# Designing a minibinder against an ester cyclase

The target is an ester cyclase from Actinomycetota.

Target sequence: MDMTAQIAPGTSPAARKARIAQLFEQVITHNELHLADEIFAPDFHWPQFDLHGPDGVRTWVRDFRAAFPDVVDSVQEQVCEGDVVITRVRVIGTQLGDFRGLPPSGRRADFTAVGIDRFRGEQVVERTALFDFVDVMRQLGHRDFTDPAQVG

Starting binder sequence: MTAKEELKKVMEEMLERAAEPPIKNKKIHNELVEYLKSINAEASLTEEGILKVRFEGVEIEVKLKQ

This is the structural model for those sequences.
């Protein structure tokens, strides 16, 4: 009857994009931490934080959600080329915990982040993320970015 | 749009917003350079206020505001 239902397109551009959308919109936004085991390889490495495997991702997500308990990540655009997916994300949240060593501000942030994810087969093996660093710090009202007494 | 074109577009937008502070605000600009290095970018800032970035095969140059 339906012999074509057995296609496993886990390495197609669409399948890879969908996995990364799950990271942002389900794992981060809805705290669905179990999905990290499906998205990330056991030997995954996130060099920026020296985090490893799906457990490393769960640690990062817990910390980020502790800083922004109401975070919503909304995928805006994705490009897949070869084994790499680049995802532009709108991030909205209220800083209620420490973030990058800065005390909670209680302020709302609305900013752009980019995920750069390299796949091996169906799973991510390396990730780099970036965000609009200076703009975020200004939105959160952190003194180093708005206080004229900053040390030169 | 290719992956390089998308990355370049988004990074240019981010870096242009980050370049709005006057160049003499060295702490903010130094922290931006250190942030870029932390994501494995090559980044340098000249005394004339030229921020040069190479990241994931794209090259970006932004003039920081005075």
């Amino acid at each position: 009857m339906d012999m074509t239902a057995q296609i496993a397109p886990g390495t197609s551009p669409a399948a890879r994009k969908a996995r990364i959308a799950q990271l942002f919109e389900q794992v981060i936004t809805h705290n669905e931490l179990h999905l990290a085991d499906e998205i990330f390889a056991p030997d995954f490495h996130w060099p920026q934080f020296d985090l490893h495997g799906p457990d490393g991702v769960r640690t990062w997500v817990r910390d980020f959600r502790a800083a922004f308990p109401d975070v919503v990540d909304s995928v805006q655009e994705q490009v897949c080329e070869g084994d790499v997916v680049i995802t532009r994300v709108r991030v909205i949240g209220t800083q209620l915990g420490d973030f990058r060593g800065l005390p909670p501000s209680g302020r709302r942030a609305d900013f752009t982040a980019v995920g750069i994810d390299r796949f091996r087969g169906e799973q991510v093996v390396e990730r780099t993320a970036l965000f609009d660093f200076v703009d975020v710090m200004r939105q959160l009202g952190h003194r180093d970015f708005t206080d004229p007494a900053q040390v030169g | 749009m290719t992956a390089k074109e998308e990355l370049k577009k988004v990074m240019e937008e981010m870096l242009e917003r980050a370049a709005e502070p006057p160049i003499k605000n060295k702490k903010i600009h130094n922290e931006l350079v250190e942030y870029l290095k932390s994501i494995n970018a090559e980044a340098s800032l000249t005394e004339e206020g030229i921020l040069k970035v190479r990241f994931e095969g794209v090259e970006i140059e932004v003039k920081l505001k005075q």

All structures and outcomes described here are computed predictions, and none has been checked by experiment.

## The first helix

Q: Binder Ala3, in the first helix, sits against a target strand. What does Ala3His do?

A: Predicted affinity is much lower. Alanine packs against target Glu81 and Ile86, and its backbone hydrogen-bonds to Glu81. With histidine the binder cannot be placed reliably, which suggests too little room for a ring.

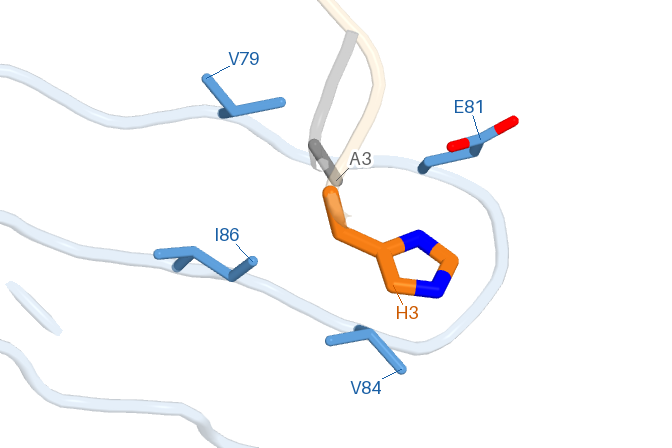
Ala3His, with the old side chain gray, the new one orange, and target Val79, Glu81, Val84 and Ile86 blue. In every panel, a dashed line is a polar contact in that particular model; the description keeps to bonds found in a majority of the models.

Q: Farther along this helix, how does Met14Phe fare?

A: It gives far lower predicted affinity. Methionine lies across target Thr112, Ala113, Phe131 and Asp132, whereas the variant has no dependable binding position. A rigid ring may fit poorly where a flexible chain can bend.

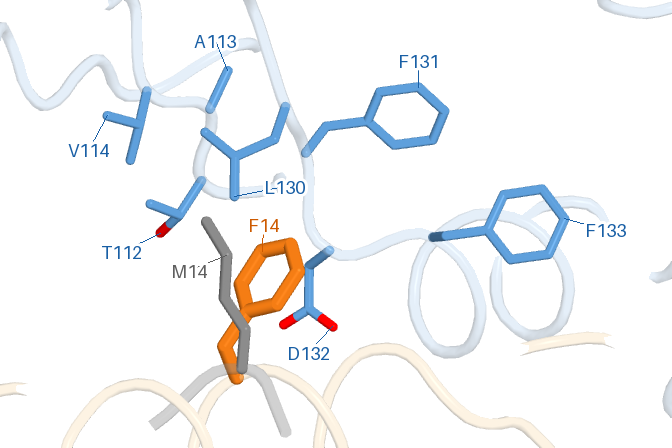
Met14Phe, overlaid on the earlier pose, near target Thr112, Ala113, Phe131 and Asp132.

Q: What about a smaller, more polar ring, as in Met14His?

A: Predicted affinity is again much lower. No convincing arrangement replaces methionine's contacts. Since rings of different polarity fare alike, shape is probably the obstacle.

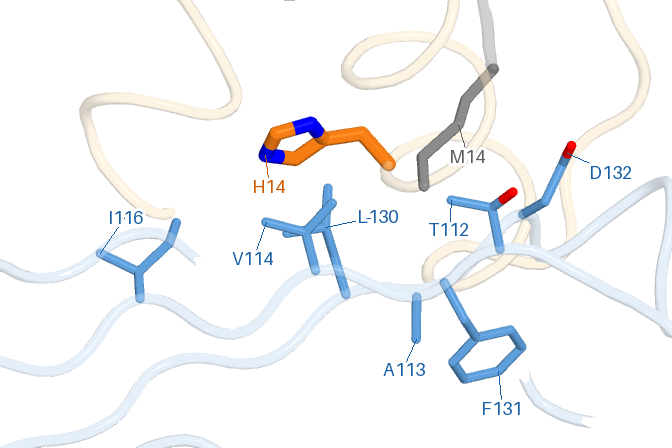
Met14His, overlaid on the earlier pose, near target Thr112, Ala113, Phe131 and Asp132.

## The loops and the helix tip

Q: What happens when Glu56Asp shortens an acidic side chain in a binder loop?

A: Predicted affinity drops sharply. Glutamate only grazes target Ile116, yet with aspartate the binder's placement becomes uncertain. So faint a contact does not explain the loss.

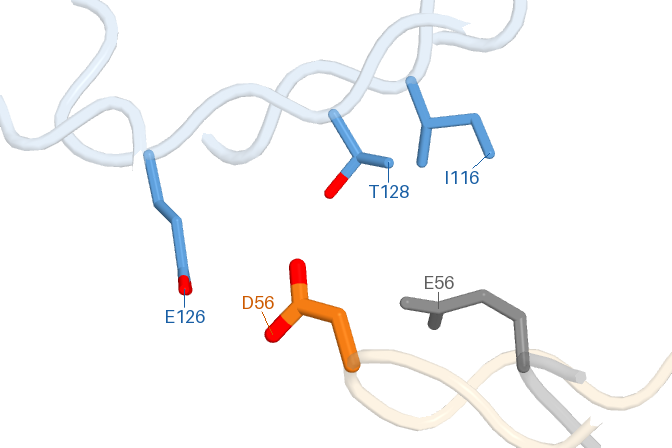
Glu56Asp, overlaid on the earlier pose, with target Ile116, Glu126 and Thr128.

Q: How does Pro21Ile, in the loop after the first helix, compare?

A: Predicted affinity is higher, and the edit is kept. Proline rests against target Arg138, while isoleucine meets Val134 on the same target helix, a plausible hydrophobic match. Binder Glu13 also gains a salt bridge to target Arg88.

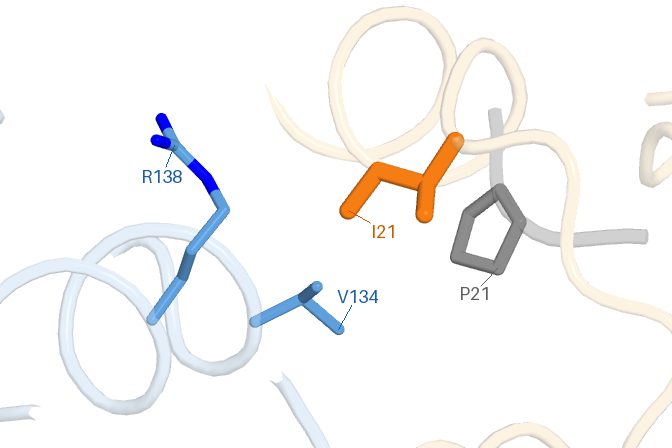
Pro21Ile beside target Val134 and Arg138.

Q: With Ile21 in place, what does Ala3Asn do?

A: Predicted affinity is lower than for the best design so far. Asparagine retains alanine's contacts with target Glu81, touches Ile86 and adds hydrogen bonds to the backbone of Glu81 and Val84. However, binder Glu13 loses its salt bridge, perhaps because the larger residue shifts the helix.

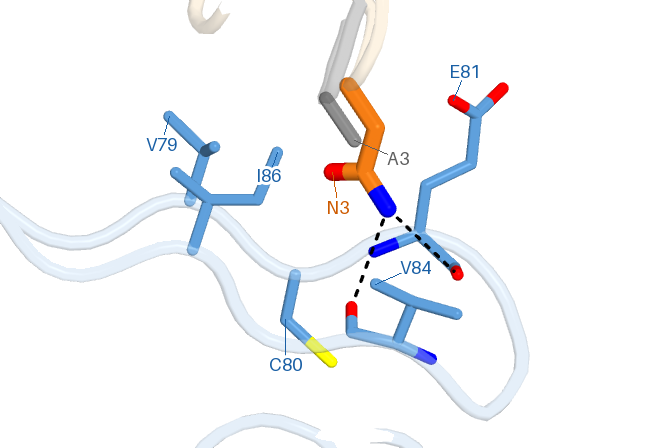
Ala3Asn with target Glu81, Val84 and Ile86.

Q: Glu56Met makes a loop residue nonpolar. What follows?

A: This step raises predicted affinity, and Met56 is carried forward. Glutamate brushes target Ile116 and Thr128, whereas methionine packs against Ile116, which probably prefers an uncharged neighbor. Elsewhere, binder Lys24 and Asn25 gain hydrogen bonds to target Asp144.

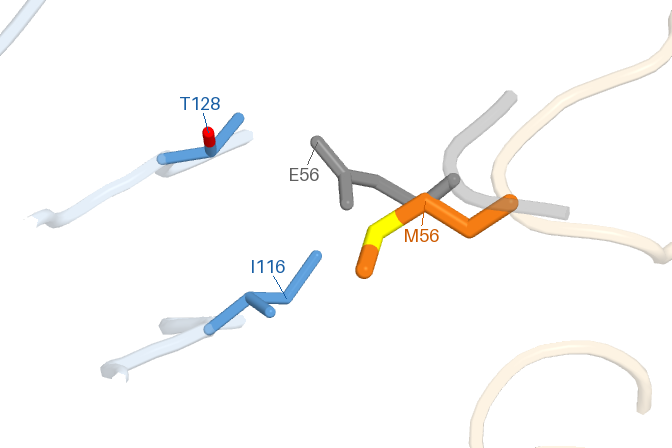
Glu56Met beside target Ile116 and Thr128.

## The second helix and the loop before it

Q: In the second helix, Glu31Ile also trades an acid for a hydrophobic residue. How does it fare?

A: Predicted affinity is far lower. Glutamate lies against target Phe133, and the variant finds no well-defined pose. The site may need a polar tip, or isoleucine's branching near the backbone may suit it poorly.

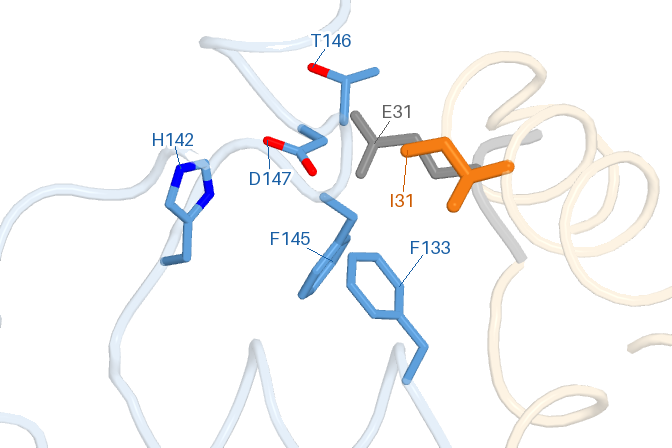
Glu31Ile with target Phe133, His142 and Phe145.

Q: What comes of swapping isomers with Ile39Leu, later in that helix?

A: The result is much lower predicted affinity. Both residues touch target Gln48 and Leu130, but binder Met14 loses target Ala113, and binder Ile21 loses target Asp135 and Phe145. The altered shape may change how the whole binder sits.

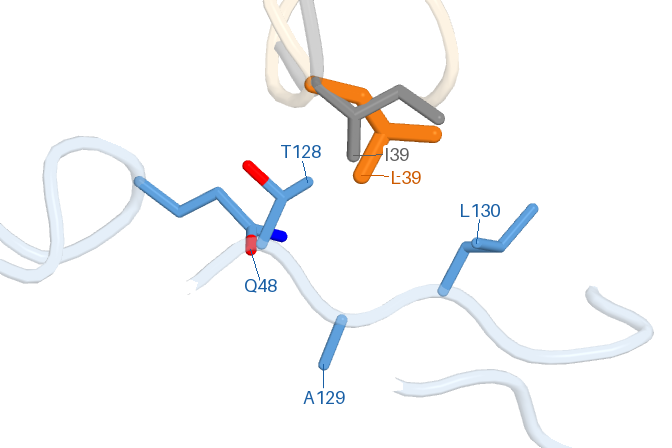
Ile39Leu with target Gln48, Thr128, Ala129 and Leu130.

Q: Ile23Val trims one carbon from a loop side chain. What is the effect?

A: Predicted affinity falls. Isoleucine reaches target Phe145, while valine, apparently too short, makes no lasting contact. Binder Asn25 also loses its hydrogen bond to target Asp144, and binder Ile28 parts from target His142.

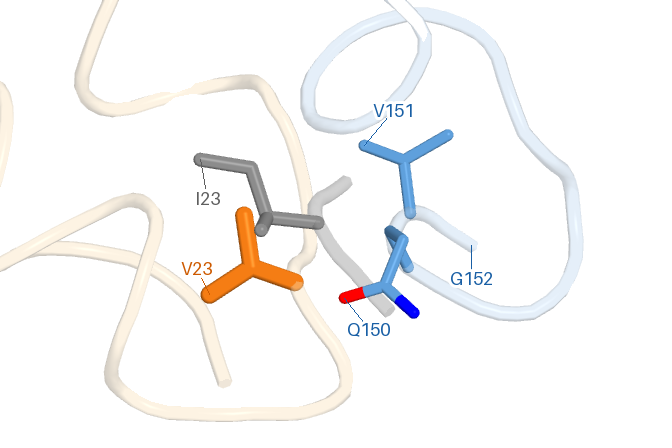
Ile23Val, with the old binder overlaid on the new pose, near target Gln150, Val151 and Gly152.

## The first helix against the target's strands

Q: What does the acidic edit Ala3Glu do?

A: It makes predicted affinity much lower. Alanine's fit against target Glu81 and Ile86 gives way to an uncertain placement. Crowding is the likely cause, possibly compounded by repulsion from Glu81.

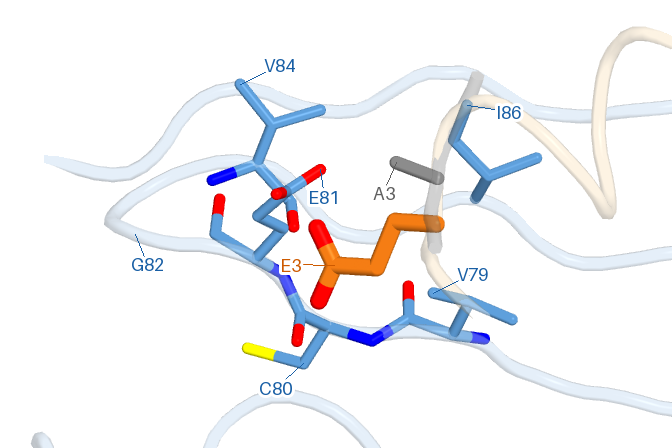
Ala3Glu, overlaid on the earlier pose, near target Val79, Glu81 and Ile86.

Q: Midway along the helix, how does Met11Ile compare?

A: Predicted affinity is far lower. Methionine packs against target Leu130, which isoleucine scarcely reaches. This position seems to need length as well as hydrophobic character.

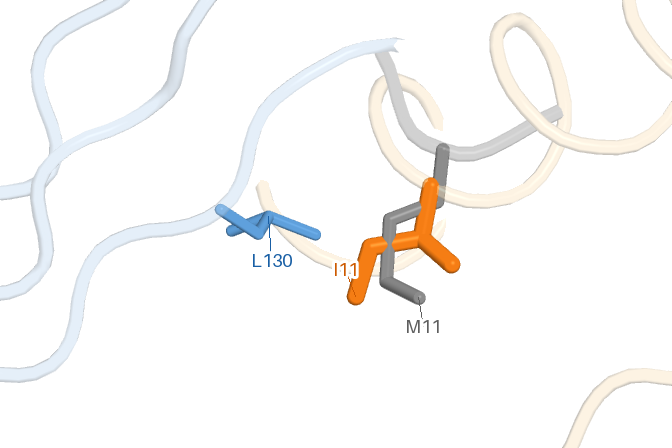
Met11Ile beside target Leu130.

Q: Ala3Lys brings a positive charge to the helix tip. What happens?

A: Predicted affinity falls steeply. Lysine might in principle pair with target Glu81, which alanine touches, but no reliable complex emerges. Both charges fare badly here, pointing toward size as the problem.

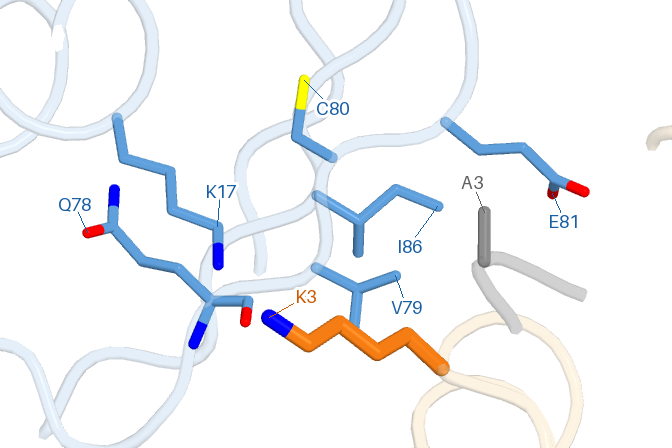
Ala3Lys, overlaid on the earlier pose, near target Lys17, Val79, Glu81 and Ile86.

Q: And the hydrophobic option, Ala3Ile?

A: Here too, predicted affinity is much lower. Isoleucine adds target Val79, Cys80 and Val84 to alanine's packing partners but lacks the backbone hydrogen bond to Glu81. Binder Met14 and Ile21 lose contacts too, suggesting that the extra bulk displaces the helix.

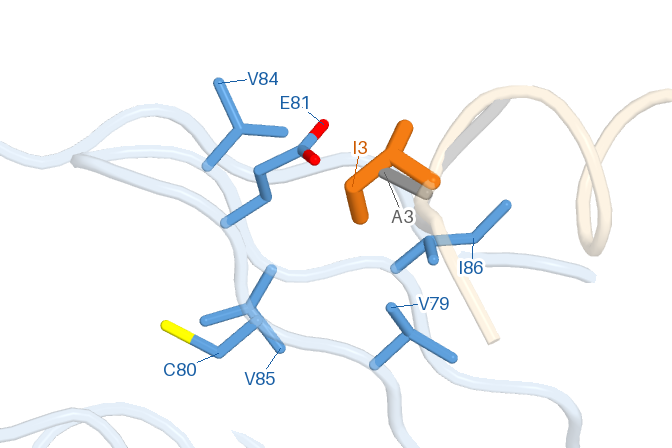
Ala3Ile with target Val79, Cys80, Glu81, Val84 and Ile86.

## The edges of the interface

Q: Lys24Asp reverses a charge in the loop between the helices. What results?

A: Predicted affinity is lower. Lys24 hydrogen-bonds to the backbone of target Arg143 and Asp144 and lies along Asp144, Phe145 and Thr146. Aspartate holds none of these, plausibly because it is short and repelled by Asp144. Binder Ile21 and Ile23 also lose contacts.

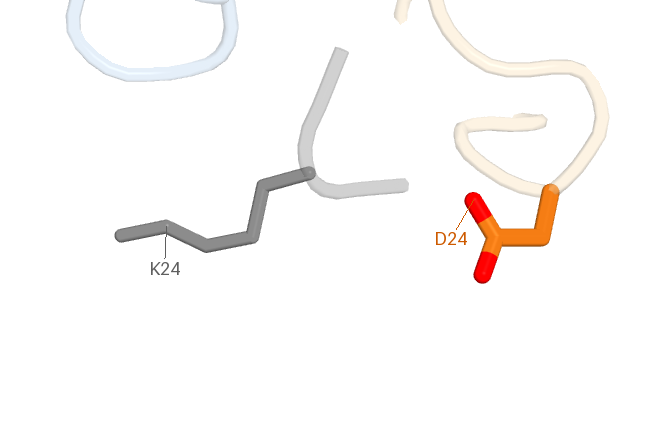
Lys24Asp, with the old binder overlaid on the new pose and no target residue close enough to draw.

Q: What does Lys4Ala do, early in the first helix?

A: Predicted affinity ends up far lower. Either residue only skims target Glu81, so local contacts offer no explanation. Farther away, binder Ile21, Ile23 and Lys24 lose interactions with target Asp135, Phe145 and Asp144, respectively.

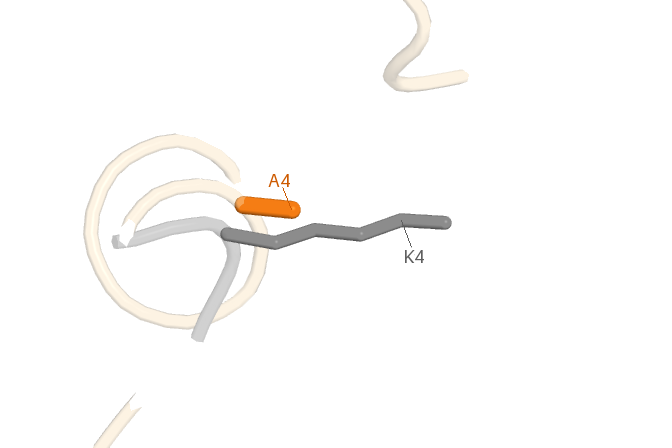
Lys4Ala, with no target residue near enough to show.

Q: At the other end of that helix, how does Ala18Tyr fare?

A: It lowers predicted affinity greatly. Tyrosine keeps alanine's contact with target Val134 and adds hydrogen bonds to the backbone of Phe133 and Val134. Yet binder Met11 loses target Leu130, and binder Ile21 loses target Asp135 and Arg138, as though the ring wedges the surfaces apart.

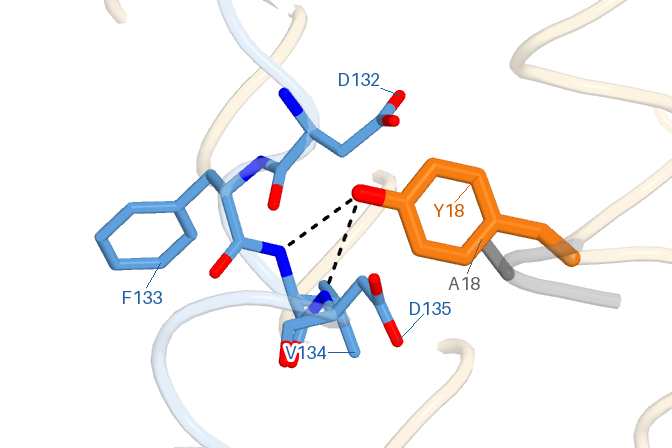
Ala18Tyr with target Asp132, Phe133, Val134 and Asp135.

Q: Binder Glu6 faces the target's strands from the first helix. What does Glu6Leu do?

A: Predicted affinity rises, making this the best design so far. Glutamate forms a salt bridge with target Arg88 but sits near the like charge of Glu77. Leucine gives up the bridge, keeps the packing against target Glu77, Val79 and Ile86, and adds Gln78. Reduced repulsion and better nonpolar packing may outweigh both that loss and contacts lost by binder Ile21, Ile23 and Lys24.

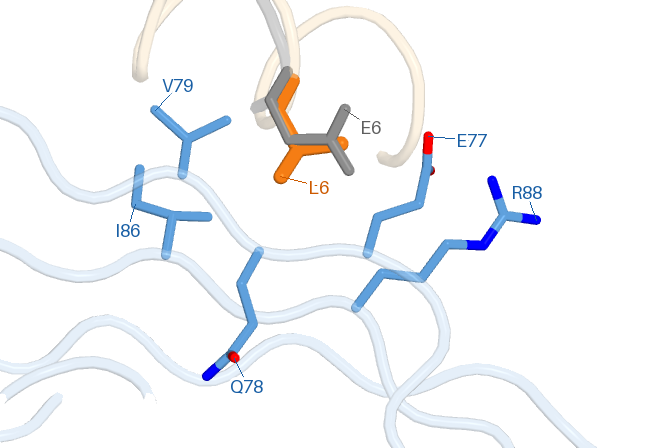
Glu6Leu with target Glu77, Gln78, Val79, Ile86 and Arg88.

Q: What is the effect of Asn40Gly, in the loop after the second helix?

A: Predicted affinity is higher, and the edit stays. Neither residue touches the target consistently, so the effect is presumably indirect, perhaps from glycine easing the turn. Binder Ile21, Ile23 and Lys24 regain their interactions with target Asp135, Phe145 and Asp144, although binder Ile28 loses contact with Asp144.

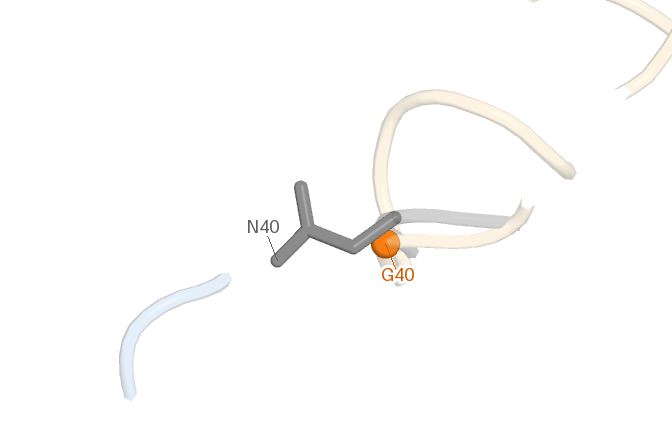
Asn40Gly, with no target residue within drawing range.

## The whole interface

The best design overall is Glu6Leu+Pro21Ile+Asn40Gly+Glu56Met. Its predicted affinity is much higher than that of the starting binder, and its interface is modelled with confidence.

Final binder sequence: MTAKELLKKVMEEMLERAAEIPIKNKKIHNELVEYLKSIGAEASLTEEGILKVRFMGVEIEVKLKQ

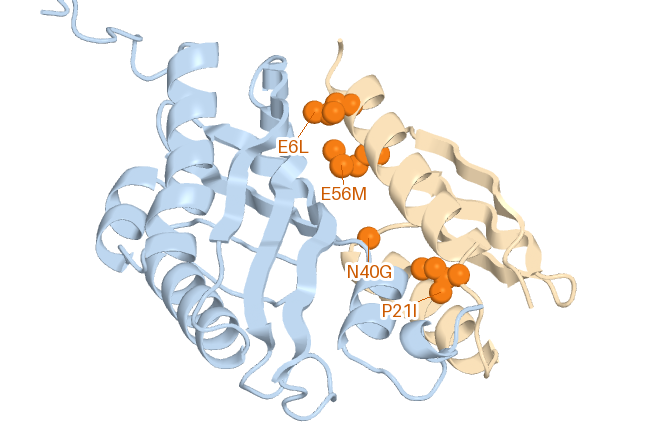
The final complex, with the target pale blue, the binder pale orange, and side chains that differ from the start as orange spheres.

Along the target's strands, the predictions favor closely fitted nonpolar side chains: a small alanine at binder position 3, leucine at 6, flexible methionines at 11, 14 and 56, and isoleucine at 39. Against the target's helix and the loop that follows, they favor alanine at binder position 18, isoleucines at 21 and 23, lysine at 24 and glutamate at 31. Binder Lys4 and Gly40 are preferred despite little or no direct contact.

The modelled interface also rests on binder Tyr35, which hydrogen-bonds to the backbone of target Phe131, and on salt bridges from binder Lys9, Glu13 and Arg17 to target Glu77, Arg88 and Asp132, though no step varies these.

The predictions argue against extra bulk at binder positions 3 and 18, rings at 14, isoleucine at 11 or 31, leucine at 39, valine at 23, and aspartate at 24 or 56. Above all, they favor side chains sized to their sites over larger ones that merely add local contacts.